The binder covers a mostly helical surface of its target, a PadR N-terminal domain-containing transcription regulator from Actinomycetes. Two helices present small hydrophobic side chains and a histidine, the loop between them carries acidic and aromatic residues, and a further helix adds an arginine.

Target sequence: MTGPTRAVLHVFLSADDVDHYGLAIGAATRLPSGTVHPILARLEGLDWLSSRWEDVDPADAGRPRRRLYRLTESGRTQARAAVAAADERRARLARRPALTPVQP

The starting binder is an antibody Fv: VH: QVQLVQSGAEVKKPGASVKVSCKAFGYNFNMYSIHWVRQAPGQGLEWVGWIVPYSGVTRYAQKFQGRVTMTRDTSISTAYMELSRLRSDDTAVYYCARKSVTLGTALDSWGQGTMVTVSS VL: DIQMTQSPSSVSASVGDRVTIACQASQYISKDLNWYQQRPGKAPQLLIYAASSLLSGVPSRFSGSGSGTDFTLTINSLQPEDFATYYCQQSYSSIYTFGGGTKLEIK

Folding the sequences together gives this model.
Amino acid sequence: MTGPTRAVLHVFLSADDVDHYGLAIGAATRLPSGTVHPILARLEGLDWLSSRWEDVDPADAGRPRRRLYRLTESGRTQARAAVAAADERRARLARRPALTPVQP
Amino acid sequence: QVQLVQSGAEVKKPGASVKVSCKAFGYNFNMYSIHWVRQAPGQGLEWVGWIVPYSGVTRYAQKFQGRVTMTRDTSISTAYMELSRLRSDDTAVYYCARKSVTLGTALDSWGQGTMVTVSS
Amino acid sequence: DIQMTQSPSSVSASVGDRVTIACQASQYISKDLNWYQQRPGKAPQLLIYAASSLLSGVPSRFSGSGSGTDFTLTINSLQPEDFATYYCQQSYSSIYTFGGGTKLEIK
Repeated sequence: MTGPTRAVLHVFLSADDVDHYGLAIGAATRLPSGTVHPILARLEGLDWLSSRWEDVDPADAGRPRRRLYRLTESGRTQARAAVAAADERRARLARRPALTPVQP
Repeated sequence: QVQLVQSGAEVKKPGASVKVSCKAFGYNFNMYSIHWVRQAPGQGLEWVGWIVPYSGVTRYAQKFQGRVTMTRDTSISTAYMELSRLRSDDTAVYYCARKSVTLGTALDSWGQGTMVTVSS
Repeated sequence: DIQMTQSPSSVSASVGDRVTIACQASQYISKDLNWYQQRPGKAPQLLIYAASSLLSGVPSRFSGSGSGTDFTLTINSLQPEDFATYYCQQSYSSIYTFGGGTKLEIK
């Protein structure tokens, strides 16, 4: 799991019953939209996220409709496990003494 | 080094309002929800609500709906809880706490508490 | 709202004893159950998360178990610093609820 993917999942896990949209996720993670949107598409393809269009009239709102994302039930469970595993791996590596590089 | 530092004790009369602050240190404030929990003297813990710092979205316990407002100022990493129309049974210590992401959804860091006393 | 029933409300025990505290949810909460320790005059502190996972630095004499609706906290071989109040709390719902607490007192 990549650092940007972990950051995006972190946003969803911090408010797991709330809809989120790409621009807000980008602001929260300080990631560019070109990084955030491919992550959202991949997570939706895994059924970790579901999405819908915002129910607003663009003329009344003065902007385009936003694509709203939220964790699925499966996504909540899997995202929590994935972030916890990534953190455990990072902690394990930090406890090692001075290292030779891992062989590619 | 995660630390939540709350504003000082308050004494209020019934009918007044109180606003408690919670300043966050040692982590990215935008990335973690802040929860508020109170404890009346000699009593258990009672959840009040949460706020998501980056969006300002809130959820309140039904008991406090209409009397509590949670806000934040992300530029100074500070969350606020305001409780209006105070009654004597609002006398309690009010805690802010951070919702974990990596330790399940537990409240992994707590402020020191703010005593709010409501008396005539 | 998910109601959390904690028992006993208090227990009197001696250093070296084993204590078990029960927590029951009014509906299914998976393993989304956390335990906190509160010493007098202090803020609560997270002890166990996800029903059975010890927070780093928590002594191994503490253990948690359970899933679904029935959960326990066990303290093996009580130490003087363990005399405190313990709370269970569910985080399955976005509306969190706490048990009523269990005060552990020295006999």

Numbering runs sequentially along each chain rather than following an antibody scheme. All structures and binding effects here are computed, not measured. Each mutant is built on the baseline, the best design so far.

What happens with heavy-chain tyrosine 54 to serine, serine 55 to asparagine and threonine 105 to aspartate? The starting design has no reliable pose, so the old contacts are unknown.

Result: The modelled interaction gets far stronger, and this mutant becomes the baseline. Asp105 forms a salt bridge with target Arg80, Asn55 hydrogen-bonds to the backbone of target Asp19, and Ser54 grazes target Val11, His20, Ala24 and Ala28. Charge pairing and reduced crowding may both help.

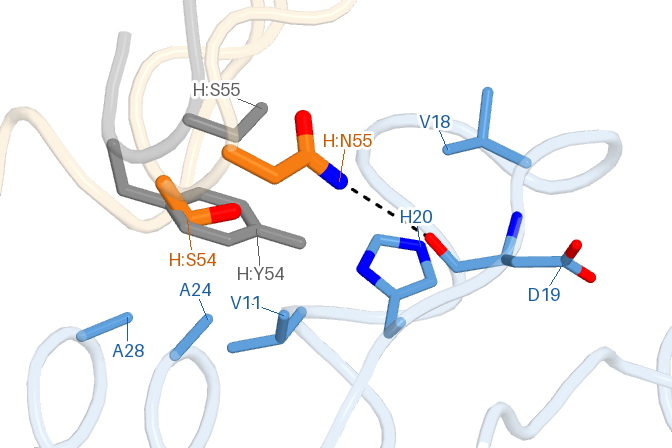
Heavy-chain Ser54 and Asn55 near target Asp19 and His20, with old side chains gray, new ones orange and target residues blue. The close-ups each come from a single predicted structure, whose polar contacts are dashed; a bond that most other predictions lack is treated as absent in the text.

How about heavy-chain tyrosine 32 to threonine, lysine 99 to tyrosine and valine 101 to threonine? Tyr32 hydrogen-bonds to target His10, Lys99 to the backbone of target Leu13, and Val101 rests against both target residues.

Result: This mutant is predicted to bind far worse and has no dependable pose. Disturbing several contacts along one helix is a plausible cause.

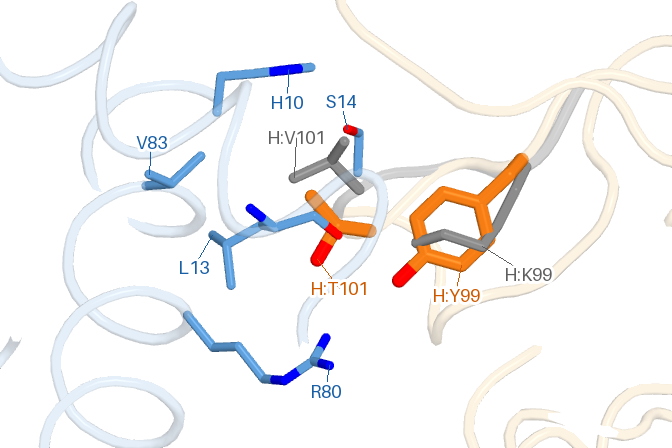
Heavy-chain Thr101 and Tyr99, overlaid on the baseline pose, near target His10 and Leu13.

What follows from heavy-chain serine 54 to arginine, arginine 59 to aspartate and threonine 102 to aspartate? Ser54 lies near target Ala24, Arg59 pairs with target Asp17, and Thr102 contacts target Val83 and Ala84.

Result: The modelled interaction weakens sharply, leaving the placement uncertain. Arg54 may be too bulky, and Asp59 may repel the target's acidic loop.

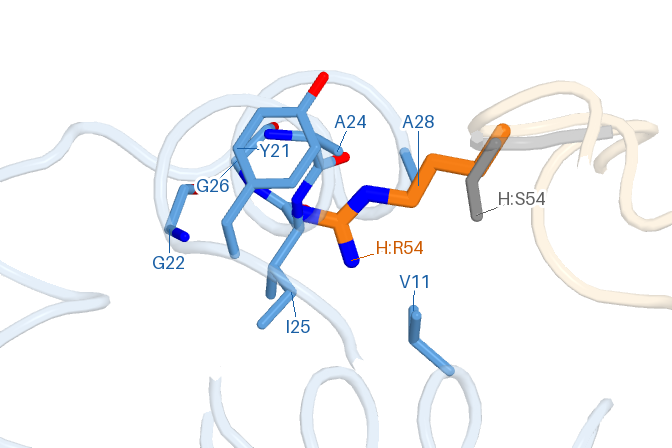
Heavy-chain Arg54, overlaid on the baseline pose, near target Val11 and Ala24.

What if heavy-chain serine 54 to methionine and lysine 99 to histidine join light-chain serine 94 to asparagine? Ser54 brushes target Val11, Lys99 meets target Leu13 and Ser14, and Ser94 hydrogen-bonds to target Asp17.

Result: Predicted binding is far worse, with no trustworthy pose. Histidine may fall short of the backbone that lysine reaches.

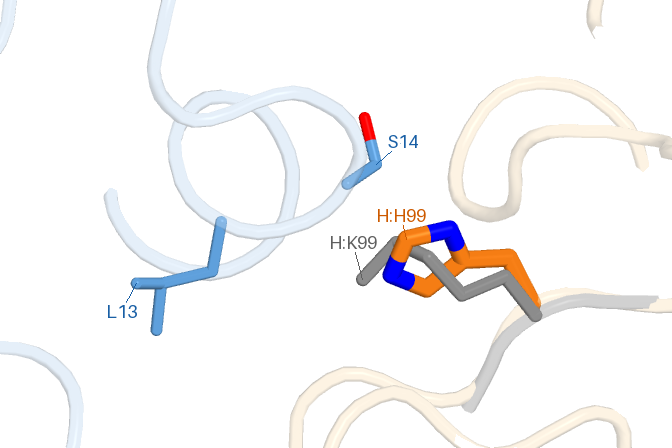
Heavy-chain His99, overlaid on the baseline pose, near target Leu13 and Ser14.

How do heavy-chain valine 52 to isoleucine, valine 101 to isoleucine and aspartate 105 to glutamate fare? Val52 skims target Ser14 and Ala15, Val101 contacts target His10 and Leu13, and Asp105 pairs with target Arg80.

Result: The modelled interaction gets much weaker, and no clear pose emerges. Each mutation adds just one carbon, suggesting a tight fit somewhere among these positions.

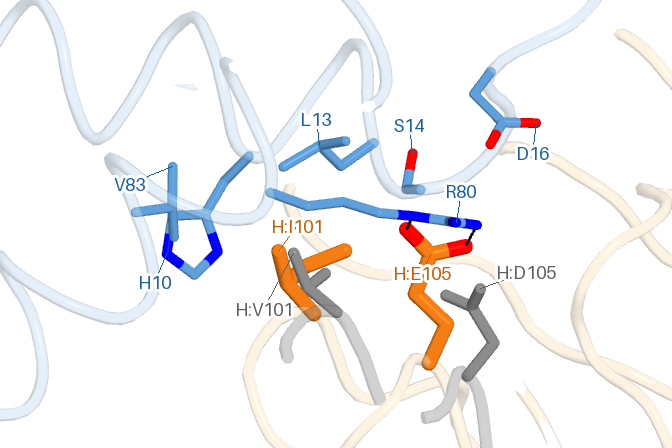
Heavy-chain Ile101 and Glu105 with target His10, Leu13 and Arg80.

What about heavy-chain asparagine 55 to glutamine, valine 101 to serine and threonine 102 to isoleucine? The old residues touch target Asp19, Leu13 and Val83, respectively.

Result: The mutant is predicted to bind much worse and cannot be placed reliably. Serine probably gives up some of valine's hydrophobic packing, though its share of the loss is unknown.

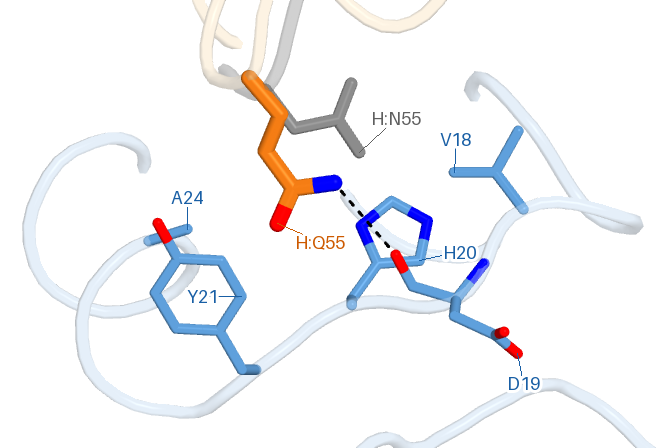
Heavy-chain Gln55 with target Asp19 and His20.

What comes of heavy-chain methionine 31 to serine, threonine 102 to tryptophan and aspartate 105 to glutamate? Met31 lies against target Ala7 and His10, Thr102 against target Val83, and Asp105 pairs with target Arg80.

Result: A far weaker modelled interaction follows, without a settled pose. Serine may leave a gap while tryptophan crowds the helix it faces.

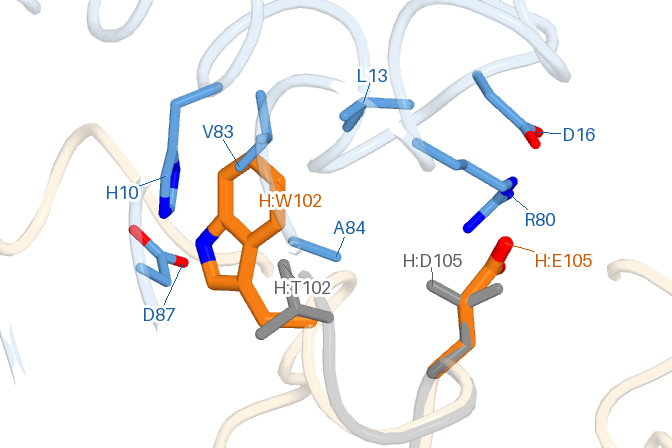
Heavy-chain Trp102 and Glu105, overlaid on the baseline pose, near target Arg80 and Val83.

How does the interface take heavy-chain methionine 31 to phenylalanine, tyrosine 32 to leucine and arginine 59 to asparagine? Met31 and Tyr32 both contact target His10, while Arg59 pairs with target Asp17.

Result: Predicted binding is much worse, and the pose is uncertain. Leucine lacks tyrosine's ring and hydroxyl, and phenylalanine is stiffer than methionine, so the fit around target His10 may suffer.

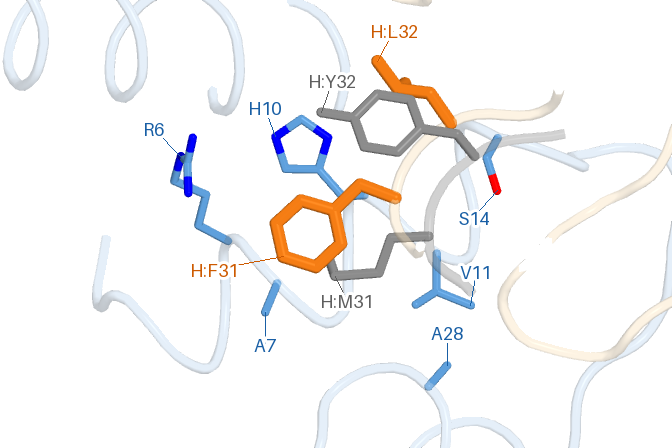
Heavy-chain Phe31 and Leu32 with target Ala7 and His10.

What is the effect of heavy-chain asparagine 28 to aspartate, valine 101 to threonine and threonine 102 to isoleucine? Asn28 hydrogen-bonds to the backbone of target Ala28, Val101 contacts target Leu13, and Thr102 meets target Val83.

Result: The modelled interaction weakens greatly, with no reliable contacts to read. Threonine keeps valine's shape but may put a hydroxyl against a nonpolar surface.

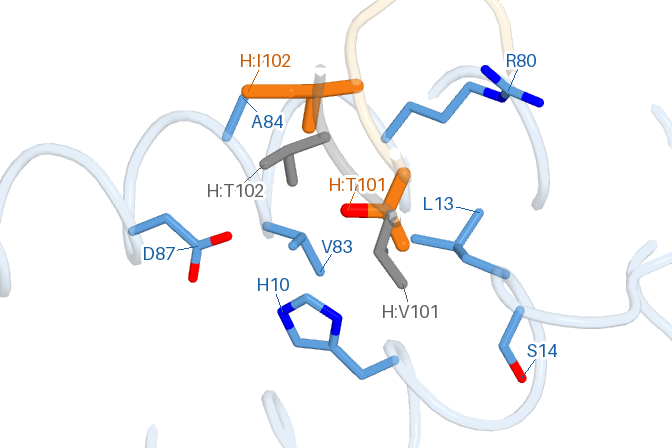
Heavy-chain Thr101 and Ile102 with target Leu13 and Val83.

Where do heavy-chain methionine 31 to glycine, serine 54 to phenylalanine and threonine 102 to leucine lead? Met31 covers target Ala7 and His10, Ser54 grazes target Ala24, and Thr102 contacts target Val83.

Result: This mutant is predicted to bind far worse and lacks a convincing pose. Glycine removes a packing side chain, and phenylalanine may overfill the space at 54.

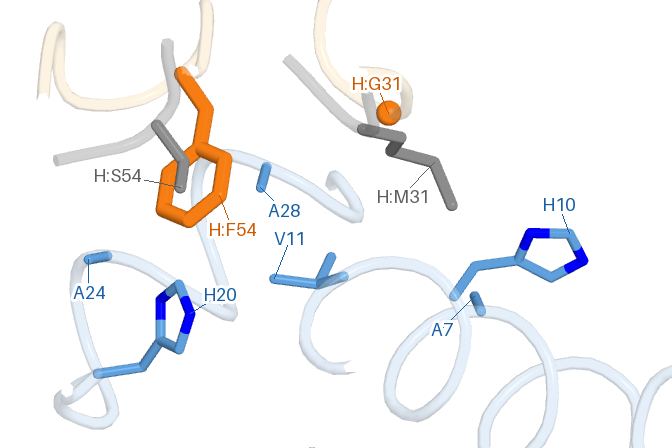
Heavy-chain Gly31 and Phe54 with target His10, Val11 and Ala24.

What about heavy-chain asparagine 28 to tyrosine, methionine 31 to leucine and arginine 59 to histidine? The old residues engage target Ala28, His10 and Asp17, respectively.

Result: The modelled interaction is far weaker, its geometry unresolved. Polar contacts may be lost, and branched leucine may not fit where methionine does.

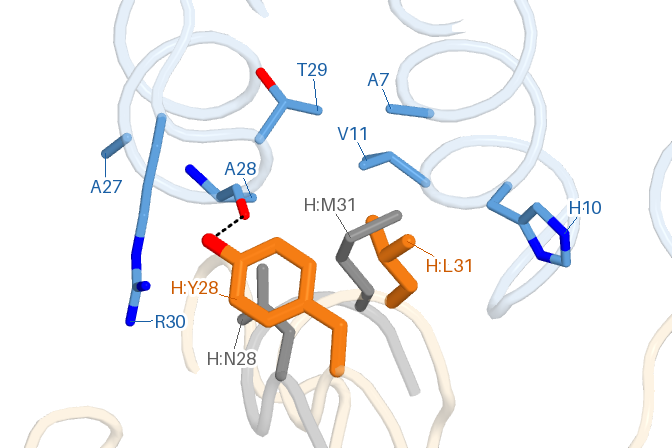
Heavy-chain Leu31 and Tyr28 with target His10 and Ala28.

What if heavy-chain serine 33 to alanine and asparagine 55 to tyrosine accompany light-chain isoleucine 95 to leucine? Ser33 and Asn55 hydrogen-bond to the target backbone at Ser14 and Asp19, respectively, while Ile95 makes no lasting contact.

Result: The mutant is predicted to bind worse. Tyr55 lies against target Val18, His20 and Ala24 and hydrogen-bonds to that histidine, while Leu95 stays unengaged. Ala33 only brushes target Ser14, and heavy-chain Asn28 also loses its bond to the target backbone. These lost hydrogen bonds may outweigh the new packing.

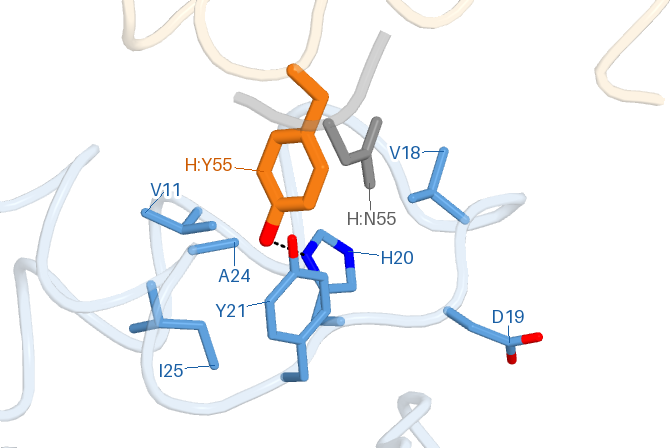
Heavy-chain Tyr55 with target Val18, His20 and Ala24.

How do heavy-chain asparagine 30 to leucine, asparagine 55 to tyrosine and aspartate 105 to methionine fare? Asn30 touches target Ala28, Asn55 bonds to the backbone of target Asp19, and Asp105 pairs with target Arg80.

Result: The modelled interaction gets stronger, making this the baseline. Leu30 keeps the contact with target Ala28, and Met105 rests on target Leu13 and Arg80. Tyr55 spreads over target Val18, His20, Tyr21 and Ala24, hydrogen-bonding to His20 and the Tyr21 backbone. New salt bridges join light-chain Asp32 to target Arg80 and heavy-chain Lys99 to target Asp16. Broader packing and replacement charge pairs probably contribute together.

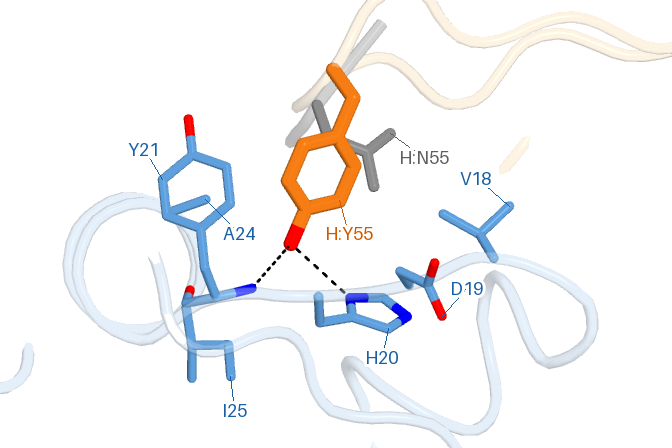
Heavy-chain Tyr55 with target Val18, His20 and Tyr21.

What happens with heavy-chain serine 33 to asparagine and threonine 102 to glycine, plus light-chain aspartate 32 to threonine? Ser33 bonds to the backbone of target Ser14, Thr102 now skims target Val83 and Asp87, and Asp32 pairs with target Arg80.

Result: Predicted binding becomes far worse. Asn33 keeps the backbone bond and Gly102 the glancing contacts, but Thr32 does not hold the target, and heavy-chain Tyr55 loses its bond to target Tyr21. Leaving target Arg80 without an acidic partner is a likely cost.

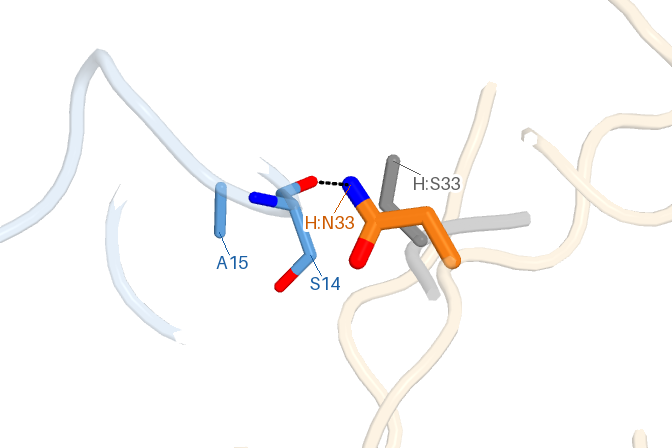
Heavy-chain Asn33 with target Ser14 and Ala15.

What follows from heavy-chain asparagine 28 to aspartate and tyrosine 32 to lysine, with light-chain tyrosine 92 to aspartate? Asn28 bonds to the backbone of target Ala28, Tyr32 leans on target His10, and Tyr92 grazes target Arg76.

Result: The modelled interaction gets much weaker, although Asp28 gains a salt bridge with target Arg30. Lys32 merely brushes target Ser14, and Asp92 still grazes target Arg76. Heavy-chain Met31 loses its backbone hydrogen bond to target His10 and its packing against target Val11 and Ala28. The new charge pair apparently cannot offset the loosening around the histidine.

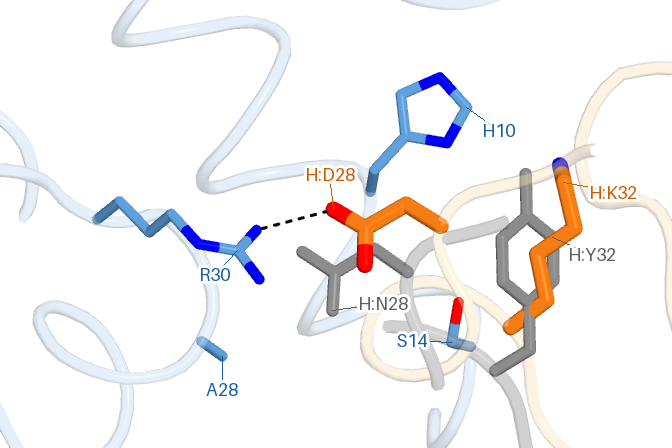
Heavy-chain Asp28 and Lys32 with target His10, Ser14 and Arg30.

How about heavy-chain tyrosine 55 to valine and methionine 105 to aspartate, with light-chain tyrosine 92 to aspartate? Tyr55 covers the target loop around His20, Met105 contacts target Leu13 and Arg80, and Tyr92 skims target Arg76.

Result: This mutant is predicted to bind better and becomes the baseline. Val55 sits against target His20 and Tyr21, Asp105 regains its salt bridge with target Arg80, and Asp92 has no persistent contact. Heavy-chain Tyr32 hydrogen-bonds to target His10 again, while heavy-chain Leu30 and Val52 reach target Ala27 and Val18. Salt bridges to target Asp16 and Asp17 disappear, so a better overall fit may matter more than those pairs.

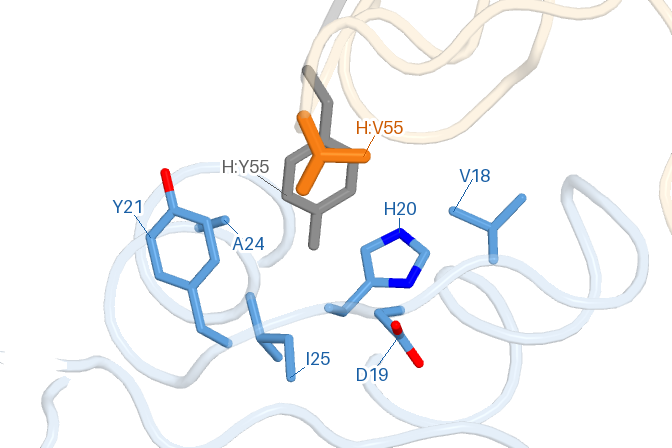
Heavy-chain Val55 with target His20 and Tyr21.

That mutant is the best overall and is predicted to bind far better than the start. It carries forward heavy-chain Leu30, Ser54, Val55 and Asp105, and light-chain Asp92.

Final sequence: VH: QVQLVQSGAEVKKPGASVKVSCKAFGYNFLMYSIHWVRQAPGQGLEWVGWIVPSVGVTRYAQKFQGRVTMTRDTSISTAYMELSRLRSDDTAVYYCARKSVTLGDALDSWGQGTMVTVSS VL: DIQMTQSPSSVSASVGDRVTIACQASQYISKDLNWYQQRPGKAPQLLIYAASSLLSGVPSRFSGSGSGTDFTLTINSLQPEDFATYYCQQSDSSIYTFGGGTKLEIK

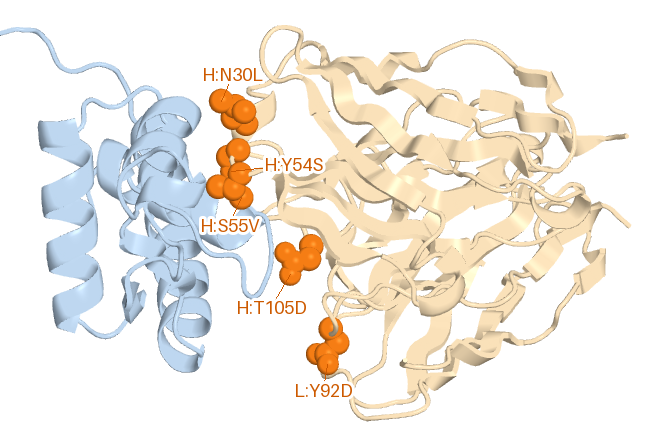
The whole final complex, with the target pale blue, the binder pale orange and side chains that differ from the start as orange spheres.

Because the mutations come in groups, preferences at single positions remain inferences. The predictions favor a heavy-chain interface centered on target His10 and Leu13, with flexible Met31, aromatic Tyr32 and compact, nonpolar Val101. Heavy-chain Asn28, Ser33 and Lys99 supply hydrogen bonds to the target backbone, and target Arg80 appears to want an aspartate partner, here heavy-chain Asp105. Hydrophobic heavy-chain Trp50, Val52, Val55 and Val57 cover the target loop at Val18, His20 and Tyr21, where small Ser54 adds a hydrogen bond, while Leu30 covers target Ala27 and Ala28.

The predictions disfavor mutants with bulk at heavy-chain 54 or replacements at heavy-chain 31, 32, 99, 101 and 102, and they argue against trading the fit around target His10 for a peripheral salt bridge.